# Fitting an antibody to calmodulin

The surface this antibody Fv covers is a largely hydrophobic patch of helices, rich in phenylalanine and methionine and edged by polar loops. It belongs to calmodulin from *Anaeramoeba flamelloides*, possibly a single domain of the protein. All structures and outcomes here come from computation, not experiment.

Target sequence: MSTGPTDEELKKAFDLIDTDGNGTLDETEIKKLFAQFGQELTDEEYKQMMSEVDTDGNGVIDFDEFKRMFRD

Starting antibody: VH: EVQLQQSGTVLARPGASVKMSCKASGYTIRHYLTHWVKQRPGQGLEWIGTIFPLFSYTSYNQKFKGKAKLTAVTSASTAYMEVSSLTNEDSAVYYCTRQYILEPIGLDYWGQGTSVTVSS VL: DVLMTQTPLSLPVSLGDQASISCRSSQSLVNSDGINALEWYLQKPGQSPKLLIYKASNRHSGVPDRFSGSGSGTDFTLKISRVEAEDLGVYYCFQSILGHTFGGGTKLEIK

Predicted starting complex, target first:
């Protein structure tokens, strides 16, 4: 039994971060997420982070990737 | 139940290093920000830095860069902070606390603190 | 850097009094979504801090309704409608929209 968020909670969060509604989280939206918690993400830090989570290499995070990040 | 259990009191000499731990139970540390906060005796609270294991991300208050180092071992559910080159100014209680990344609801759980005393 | 100024530094009260604690930031704490990213914490003697209020006015789970937060932008207030002995300690405001800054604290104590 997972102690992480439900698919419904993840979808709600994803949709709130995905401000242009295109179904992916881009650099601007990820930086906004971090800024919400006082974390200023540099371009270099963003690229390092994406190398670890962007499994298909397309430069954005889709909902399936987002879910996998929280499904350990 | 959510709990953050910190390592015990440290008595150290100037110039040494101390590595303290923050063991989390009731949740996975991979999905949370873990912050570290300093409180000198009779003083207020001062943010040191943040670790977010999910993204291999750390961020530091400029004052503590080079002084504090944050790490985590997700399989052990434990975050660590190492404070180096100790001086009397480092004598303090150090807290760990968590923050949820999916909703900004604040620092909802805190460890009990690790007391560090630096004396000659 | 965002400066957080709390007043008063010490607030002596009698049990049952109303109490009001002010927090002023040097910059607006309104994020891009229009949310005031301001929190209040209570540290009782010998204990770690505990979250009371987030988003300026939202009570954390289990916090009694005699605690209320208000304000917007740069000026924020924590009110306690009737102080009880368990409310004594040091109150801190906190922001994390531009770095991470605690206010200097307000000690609530019996006069």
């Amino acid at each position: 039994m997972s102690t992480g968020p439900t698919d419904e909670e993840l979808k709600k969060a994803f949709d709130l971060i995905d401000t242009d509604g295109n179904g992916t989280l881009d650099e601007t939206e990820i930086k906004k997420l971090f800024a919400q918690f006082g974390q200023e993400l540099t371009d270099e830090e963003y690229k390092q982070m994406m190398s670890e989570v962007d499994t298909d290499g397309n430069g954005v995070i889709d909902f399936d990737e987002f879910k996998r990040m929280f499904r350990d | 139940e959510v709990q953050l259990q910190q390592s015990g009191t440290v008595l150290a000499r100037p110039g040494a290093s101390v590595k303290m731990s923050c063991k989390a139970s009731g949740y996975t540390i991979r999905h949370y920000l873990t912050h570290w906060v300093k409180q000198r005796p009779g003083q207020g609270l001062e943010w040191i830095g943040t670790i977010f294991p999910l993204f291999s991300y750390t961020s530091y208050n400029q004052k503590f860069k080079g002084k504090a180092k944050l790490t985590a071992v997700t399989s052990a559910s434990t975050a660590y902070m190492e404070v180096s080159s100790l001086t009397n100014e480092d004598s303090a209680v150090y807290y760990c606390t968590r923050q949820y990344i999916l909703e900004p609801i604040g620092l909802d759980y805190w460890g009990q603190g690790t007391s560090v005393t630096v004396s000659s | 850097d965002v400066l957080m100024t709390q007043t008063p530094l010490s607030l002596p009260v009698s049990l049952g009094d109303q109490a009001s604690i002010s927090c002023r930031s040097s910059q607006s704490l309104v994020n891009s979504d229009g949310i005031n990213a301001l929190e209040w914490y209570l540290q009782k003697p010998g204990q770690s801090p505990k979250l009371l209020i987030y988003k300026a006015s939202n009570r954390h789970s289990g916090v009694p309704d005699r605690f209320s937060g208000s304000g917007s932008g740069t000026d924020f207030t924590l009110k306690i409608s009737r102080v009880e002995a368990e409310d004594l300690g040091v109150y801190y405001c906190f922001q994390s929209i531009l770095g991470h800054t605690f206010g200097g604290g307000t000690k609530l104590e019996i006069k």

Numbering runs sequentially along each chain, and antibody residues are marked heavy or light. Each mutant is built on the current lead, the best design so far, and compared with it.

## 1. Across the heavy-chain loops

In which direction do heavy R30→Y, Y57→F and L102→E together push predicted binding?

Result: Downward, so the starting design stays.

The mutant has no reliable pose, so its contacts are unknown. Originally, heavy R30 forms a salt bridge with target D72, heavy Y57 hydrogen-bonds to target Q39, and heavy L102 nestles against target P5, A13, F66 and F70. Removing a positive charge, deleting a hydroxyl or burying a carboxylate could each be costly, but their effects cannot be separated.

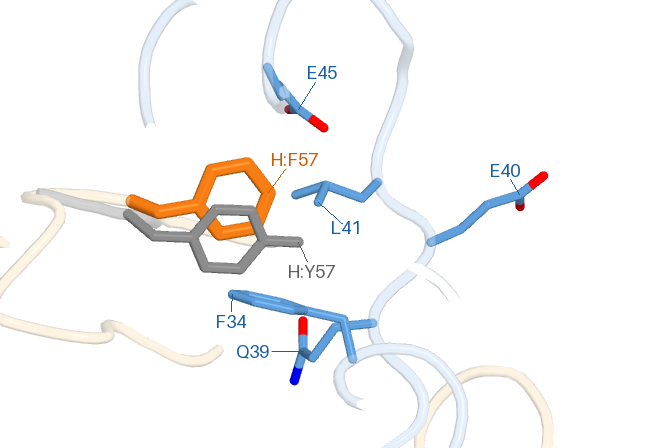
Heavy Y57→F, overlaid on the earlier pose near target F34, Q39 and L41, with the old side chain gray, the new one orange and the target blue. Only one of the repeated predictions is pictured each time, with dashes for its possible hydrogen bonds; a bond that most other predictions lack is treated as absent in the text.

## 2. CDR-H2 and CDR-L3

Is the antibody expected to bind better or worse after heavy L54→I, light G99→L and light H100→L?

Result: Better. All three mutations carry forward.

Heavy I54 covers target M69 and F70, as leucine did. Light L99 gains a backbone hydrogen bond with target G38, and neighboring light L98 settles against target E40. Light L100 gives up histidine's hydrogen bonds to target Q39 and the F37 backbone. A better-seated light loop may outweigh that loss, though no single mutation can take the credit.

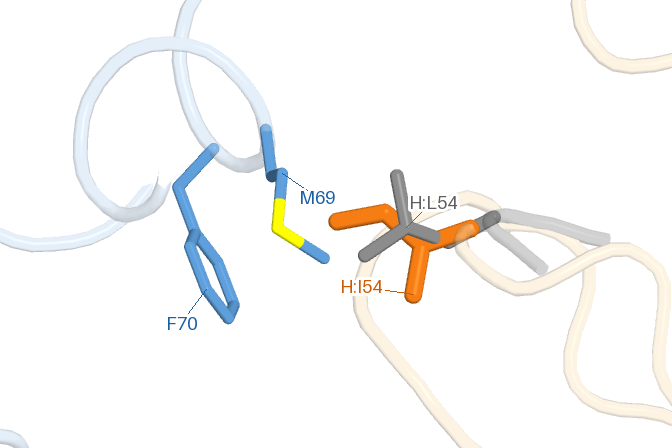
Heavy L54→I beside target M69 and F70.

## 3. Position 52 in CDR-H2

Does heavy F52→L hurt predicted binding?

Result: No, it helps, and it joins the lead.

Both side chains rest on target F34. Elsewhere, heavy R30 regains its packing on target D72, and heavy P104 on target F37. The smaller leucine may let the loops settle, but its own contacts do not explain the gain.

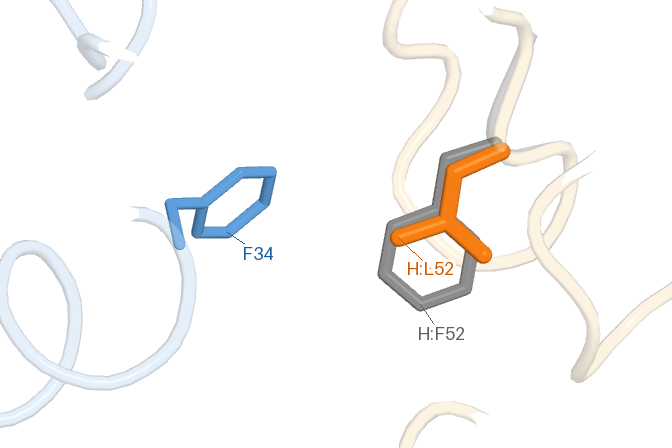
Heavy F52→L beside target F34.

## 4. Position 33 in CDR-H1

How would you characterize the computed outcome of heavy L33→F?

Result: Improved binding. The mutation is kept.

Leucine lies against target F37, while phenylalanine also reaches F34 and Q39. Heavy I101 now meets target L33 too. The broad ring probably fills this aromatic region better, offsetting lost packing by heavy R30 and T50.

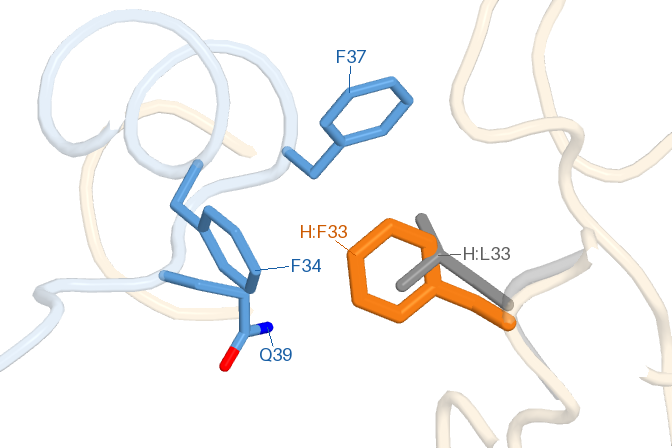
Heavy L33→F with target F34, F37 and Q39.

## 5. Position 28 in CDR-H1

Does the heavy T28→I mutant gain or lose predicted affinity?

Result: It gains affinity and becomes the current lead.

Threonine has no lasting contact, whereas isoleucine lies against target S2 and T3. New hydrogen bonds join the heavy Y27 backbone to target S2, and heavy H31 to the target F70 backbone. The larger nonpolar side chain seems to draw the target's N-terminus into the interface.

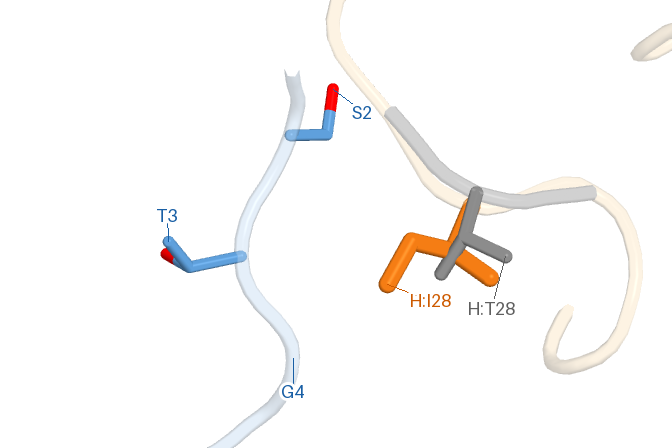
Heavy T28→I near target S2, T3 and G4.

## 6. Position 101 in CDR-H3

Is modelled binding weaker or stronger with heavy I101→V?

Result: Neither. Isoleucine stays.

The shorter valine keeps target F70 but lets go of target L33 and F37, which suggests those contacts are dispensable here.

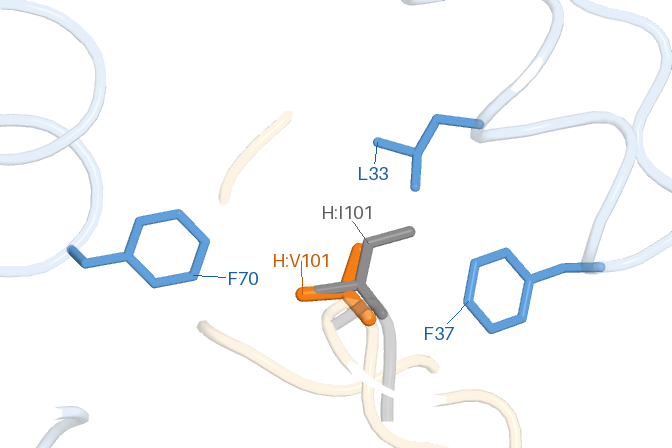
Heavy I101→V with target L33, F37 and F70.

## 7. CDR-H2, CDR-H3 and CDR-L1

Which way do heavy I54→H, heavy L102→W and light S32→N move predicted binding?

Result: Sharply downward. None is kept.

Heavy H54 hydrogen-bonds to the target M69 backbone but leaves F70. Heavy W102 loses target P5 while reaching I17, L33 and F66, and light N32 loses a glancing contact with target K32. Heavy Y27 and I101 also shed contacts. A bulky tryptophan or a polar histidine could disturb the hydrophobic fit, but this mutant isolates neither.

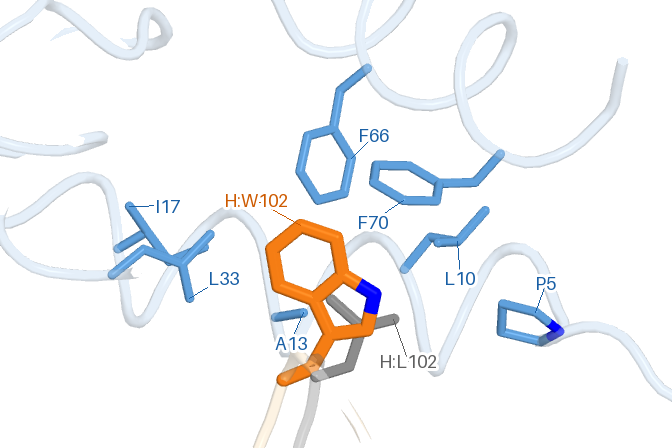
Heavy L102→W among target A13, I17, L33, F66 and F70.

## 8. Position 98 in CDR-L3

Would you expect better or worse binding after light L98→R?

Result: Neither; the prediction is similar, and leucine stays.

Packing against target E40 becomes a salt bridge with it. Water competes for exposed charges, which may make this an even trade.

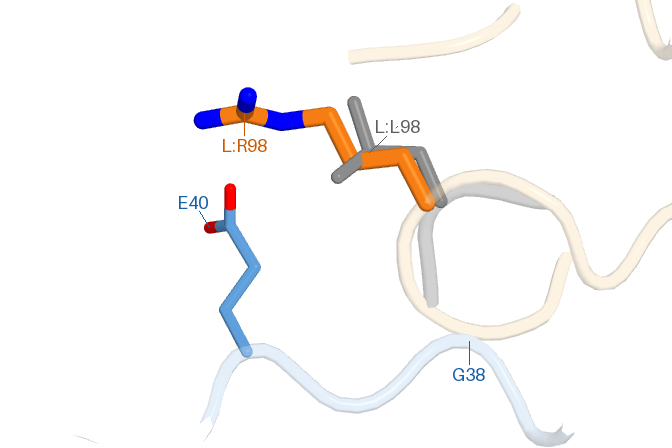
Light L98→R near target G38 and E40.

## 9. Position 102 in CDR-H3

Does heavy L102→P harm modelled binding?

Result: Yes, severely. The lead is unchanged.

Leucine spans target P5, A13 and F70, while proline keeps only A13 and picks up I17. The heavy Y27 bond to target S2 also disappears. Proline's short ring probably underfills the pocket and may constrain the loop.

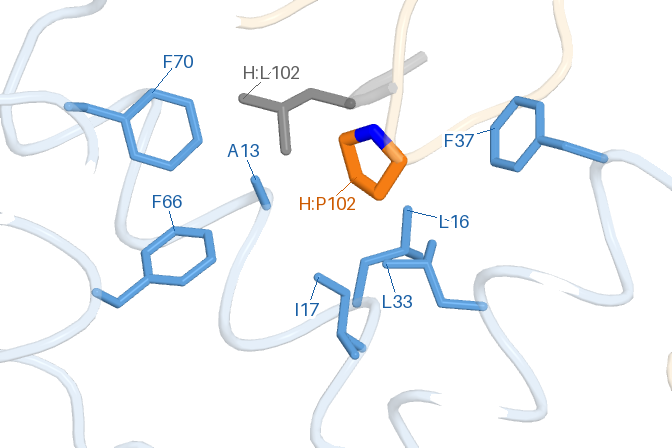
Heavy L102→P with target A13, I17 and F70.

## 10. Position 97 in CDR-L3

What is the computed outcome of light I97→L?

Result: Essentially unchanged binding, so isoleucine remains.

Both isomers merely graze target A35 and G38, leaving their different branching little to act on.

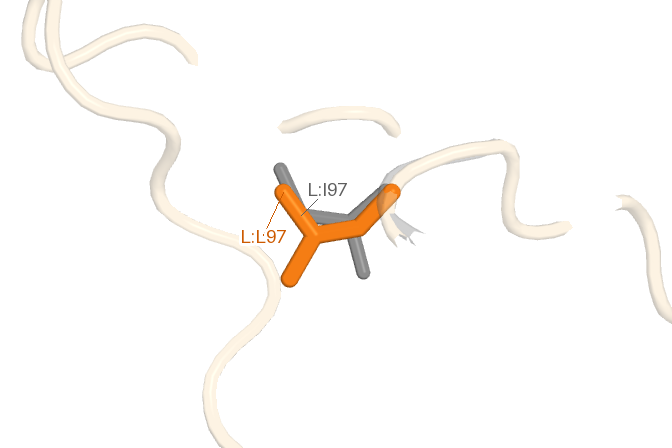
Light I97→L, with no target residue near enough to draw.

## 11. Position 102 in CDR-H3

Is affinity predicted to rise or fall with heavy L102→Y?

Result: It falls steeply. Leucine is retained.

Tyrosine keeps leucine's partners and adds target L10 and F66, while heavy I101 loses target L33 and F37. Valine at heavy 101 tolerates that same loss, so the likelier problem is tyrosine's bulk or its hydroxyl in a nonpolar pocket. Touching more need not mean fitting better.

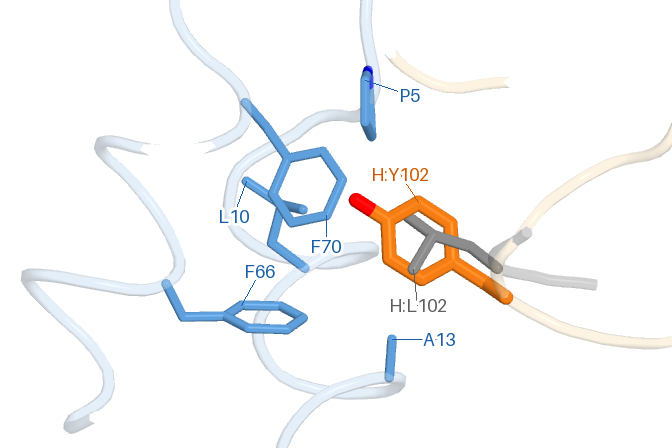
Heavy L102→Y among target P5, L10, A13, F66 and F70.

## 12. Position 32 in CDR-L1

Weaker or stronger in the model: light S32→G?

Result: Neither, and serine stays.

Both residues only brush target K32, so the serine hydroxyl appears to contribute little.

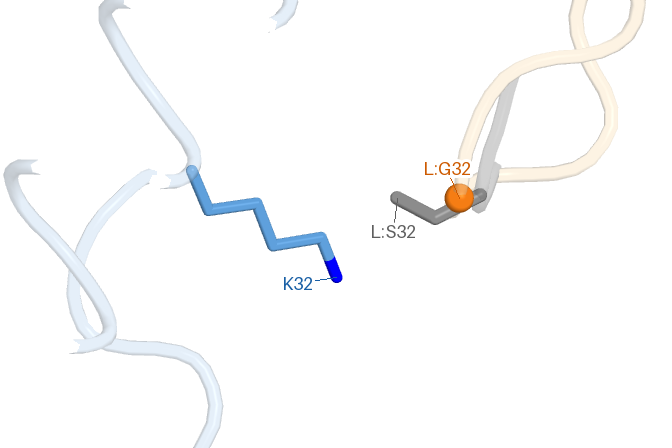
Light S32→G near target K32.

## 13. Position 99 in CDR-L3

Where does light L99→I push predicted binding?

Result: Nowhere appreciable. The lead keeps leucine.

The bond to target G38 survives. It joins backbone to backbone, so side-chain branching need not affect it.

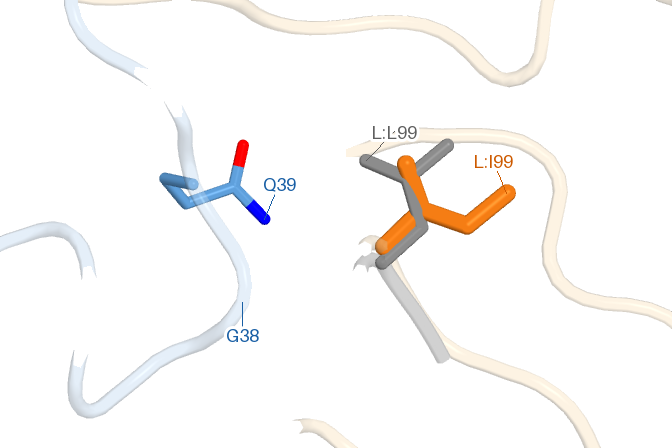
Light L99→I near target G38 and Q39.

## 14. Position 99 in CDR-L3

Should the antibody bind better or worse after light L99→T?

Result: It is predicted to bind similarly, and the lead stands.

Threonine preserves the backbone bond to target G38, suggesting that this position need not be hydrophobic.

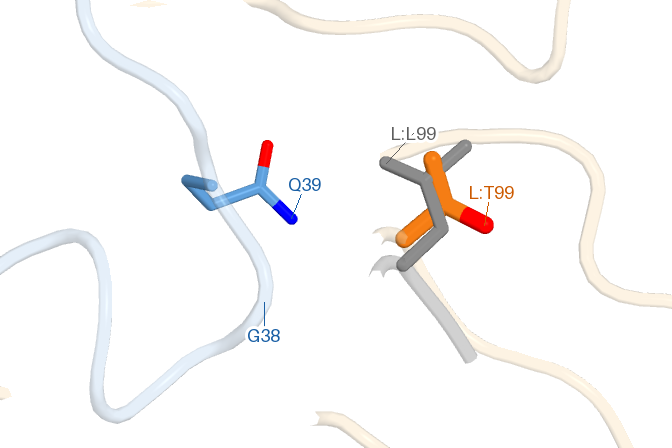
Light L99→T near target G38 and Q39.

## 15. Position 99 in CDR-L3

Does light L99→A cost any computed affinity?

Result: No, it is essentially neutral and is not adopted.

Even alanine holds the bond to target G38. The earlier glycine lacks it, perhaps through flexibility, although other mutations accompanied its replacement.

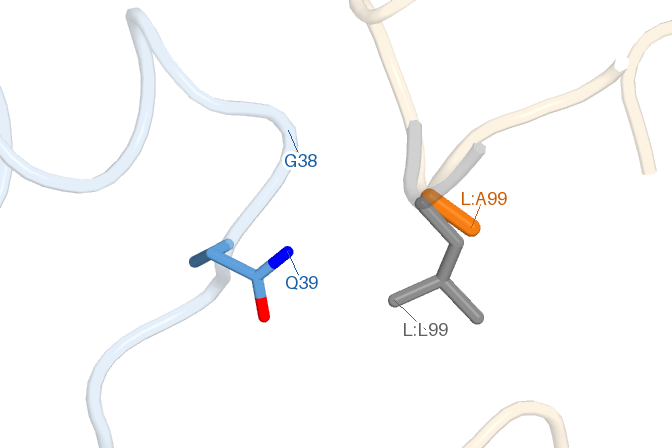
Light L99→A near target G38 and Q39.

## 16. Position 57 in CDR-H2

How would you describe predicted binding with heavy Y57→G?

Result: Greatly impaired. Tyrosine stays.

Tyrosine lies across target F34, Q39, L41 and E45 and hydrogen-bonds to Q39. Glycine only skims E45, and heavy Y27 and I101 lose contacts as well. The tyrosine apparently anchors this side of the interface.

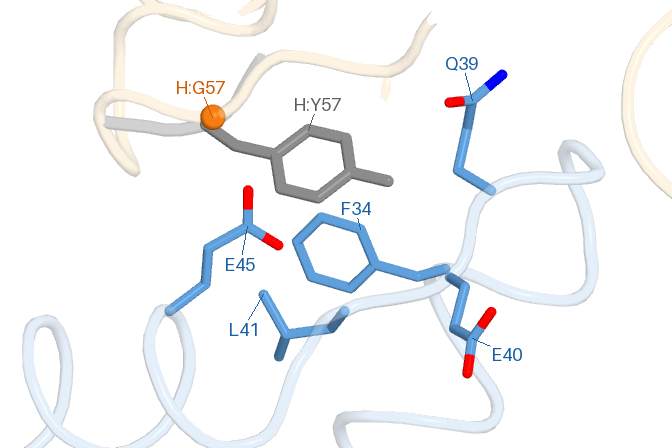
Heavy Y57→G with target F34, Q39, L41 and E45.

## 17. CDR-H2 and CDR-L1

Do heavy S56→R, light S32→Y and light D33→S together gain or lose modelled affinity?

Result: Neither; affinity is conserved, and the lead is unchanged.

Where both serines made only faint contact, heavy R56 forms a salt bridge with target E52, and light Y32 packs against and hydrogen-bonds to target Q36 and K32, the latter bond going to the backbone. Light S33, however, forfeits aspartate's salt bridge with target K32. These changes may cancel, or each may matter little.

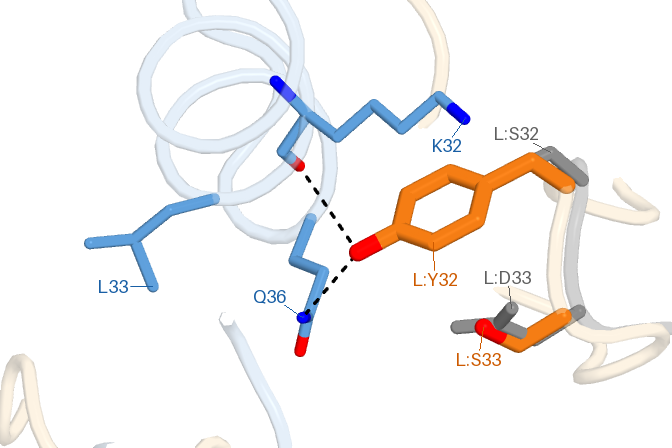
Light S32→Y and D33→S near target K32, L33 and Q36.

## The best design

Mutant 5 is the best overall, with a confidently modelled interface and far better predicted binding than the start. It carries heavy T28→I, L33→F, F52→L and L54→I, plus light G99→L and H100→L.

Final antibody: VH: EVQLQQSGTVLARPGASVKMSCKASGYIIRHYFTHWVKQRPGQGLEWIGTILPIFSYTSYNQKFKGKAKLTAVTSASTAYMEVSSLTNEDSAVYYCTRQYILEPIGLDYWGQGTSVTVSS VL: DVLMTQTPLSLPVSLGDQASISCRSSQSLVNSDGINALEWYLQKPGQSPKLLIYKASNRHSGVPDRFSGSGSGTDFTLKISRVEAEDLGVYYCFQSILLLTFGGGTKLEIK

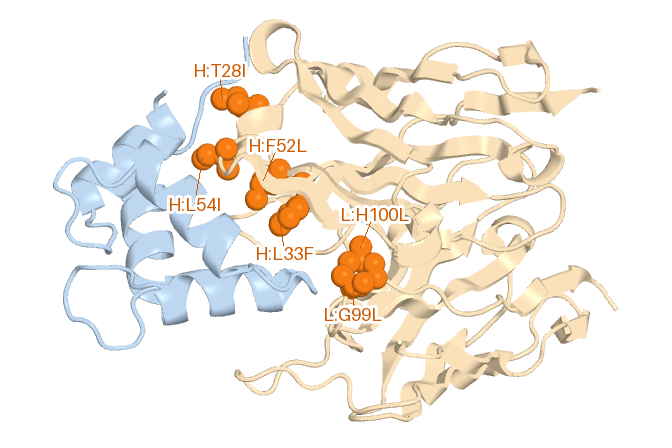
The final complex, with the target pale blue, the antibody pale orange and mutated side chains as orange spheres.

## What this target wants

The predictions favor well-sized hydrophobic side chains on the heavy loops. Phenylalanine at heavy 33 and leucine at heavy 52 suit the region around target F34 and F37, while heavy I54 and F55 cover target M69. Isoleucine at heavy 28 extends the interface to the target's N-terminus.

The most sensitive positions tested are heavy Y57, whose ring and hydroxyl engage the area around target Q39, and heavy L102, in the pocket formed by target P5, A13 and F70. The predictions argue against stripping away that tyrosine or replacing that leucine with proline or tyrosine. Glutamate and tryptophan at heavy 102 are also suspect, though tested only in combinations.

The light chain is more forgiving. Light 99 bonds to target G38 through its backbone and accepts varied side chains, and mutants with new salt bridges at the rim show no net predicted gain.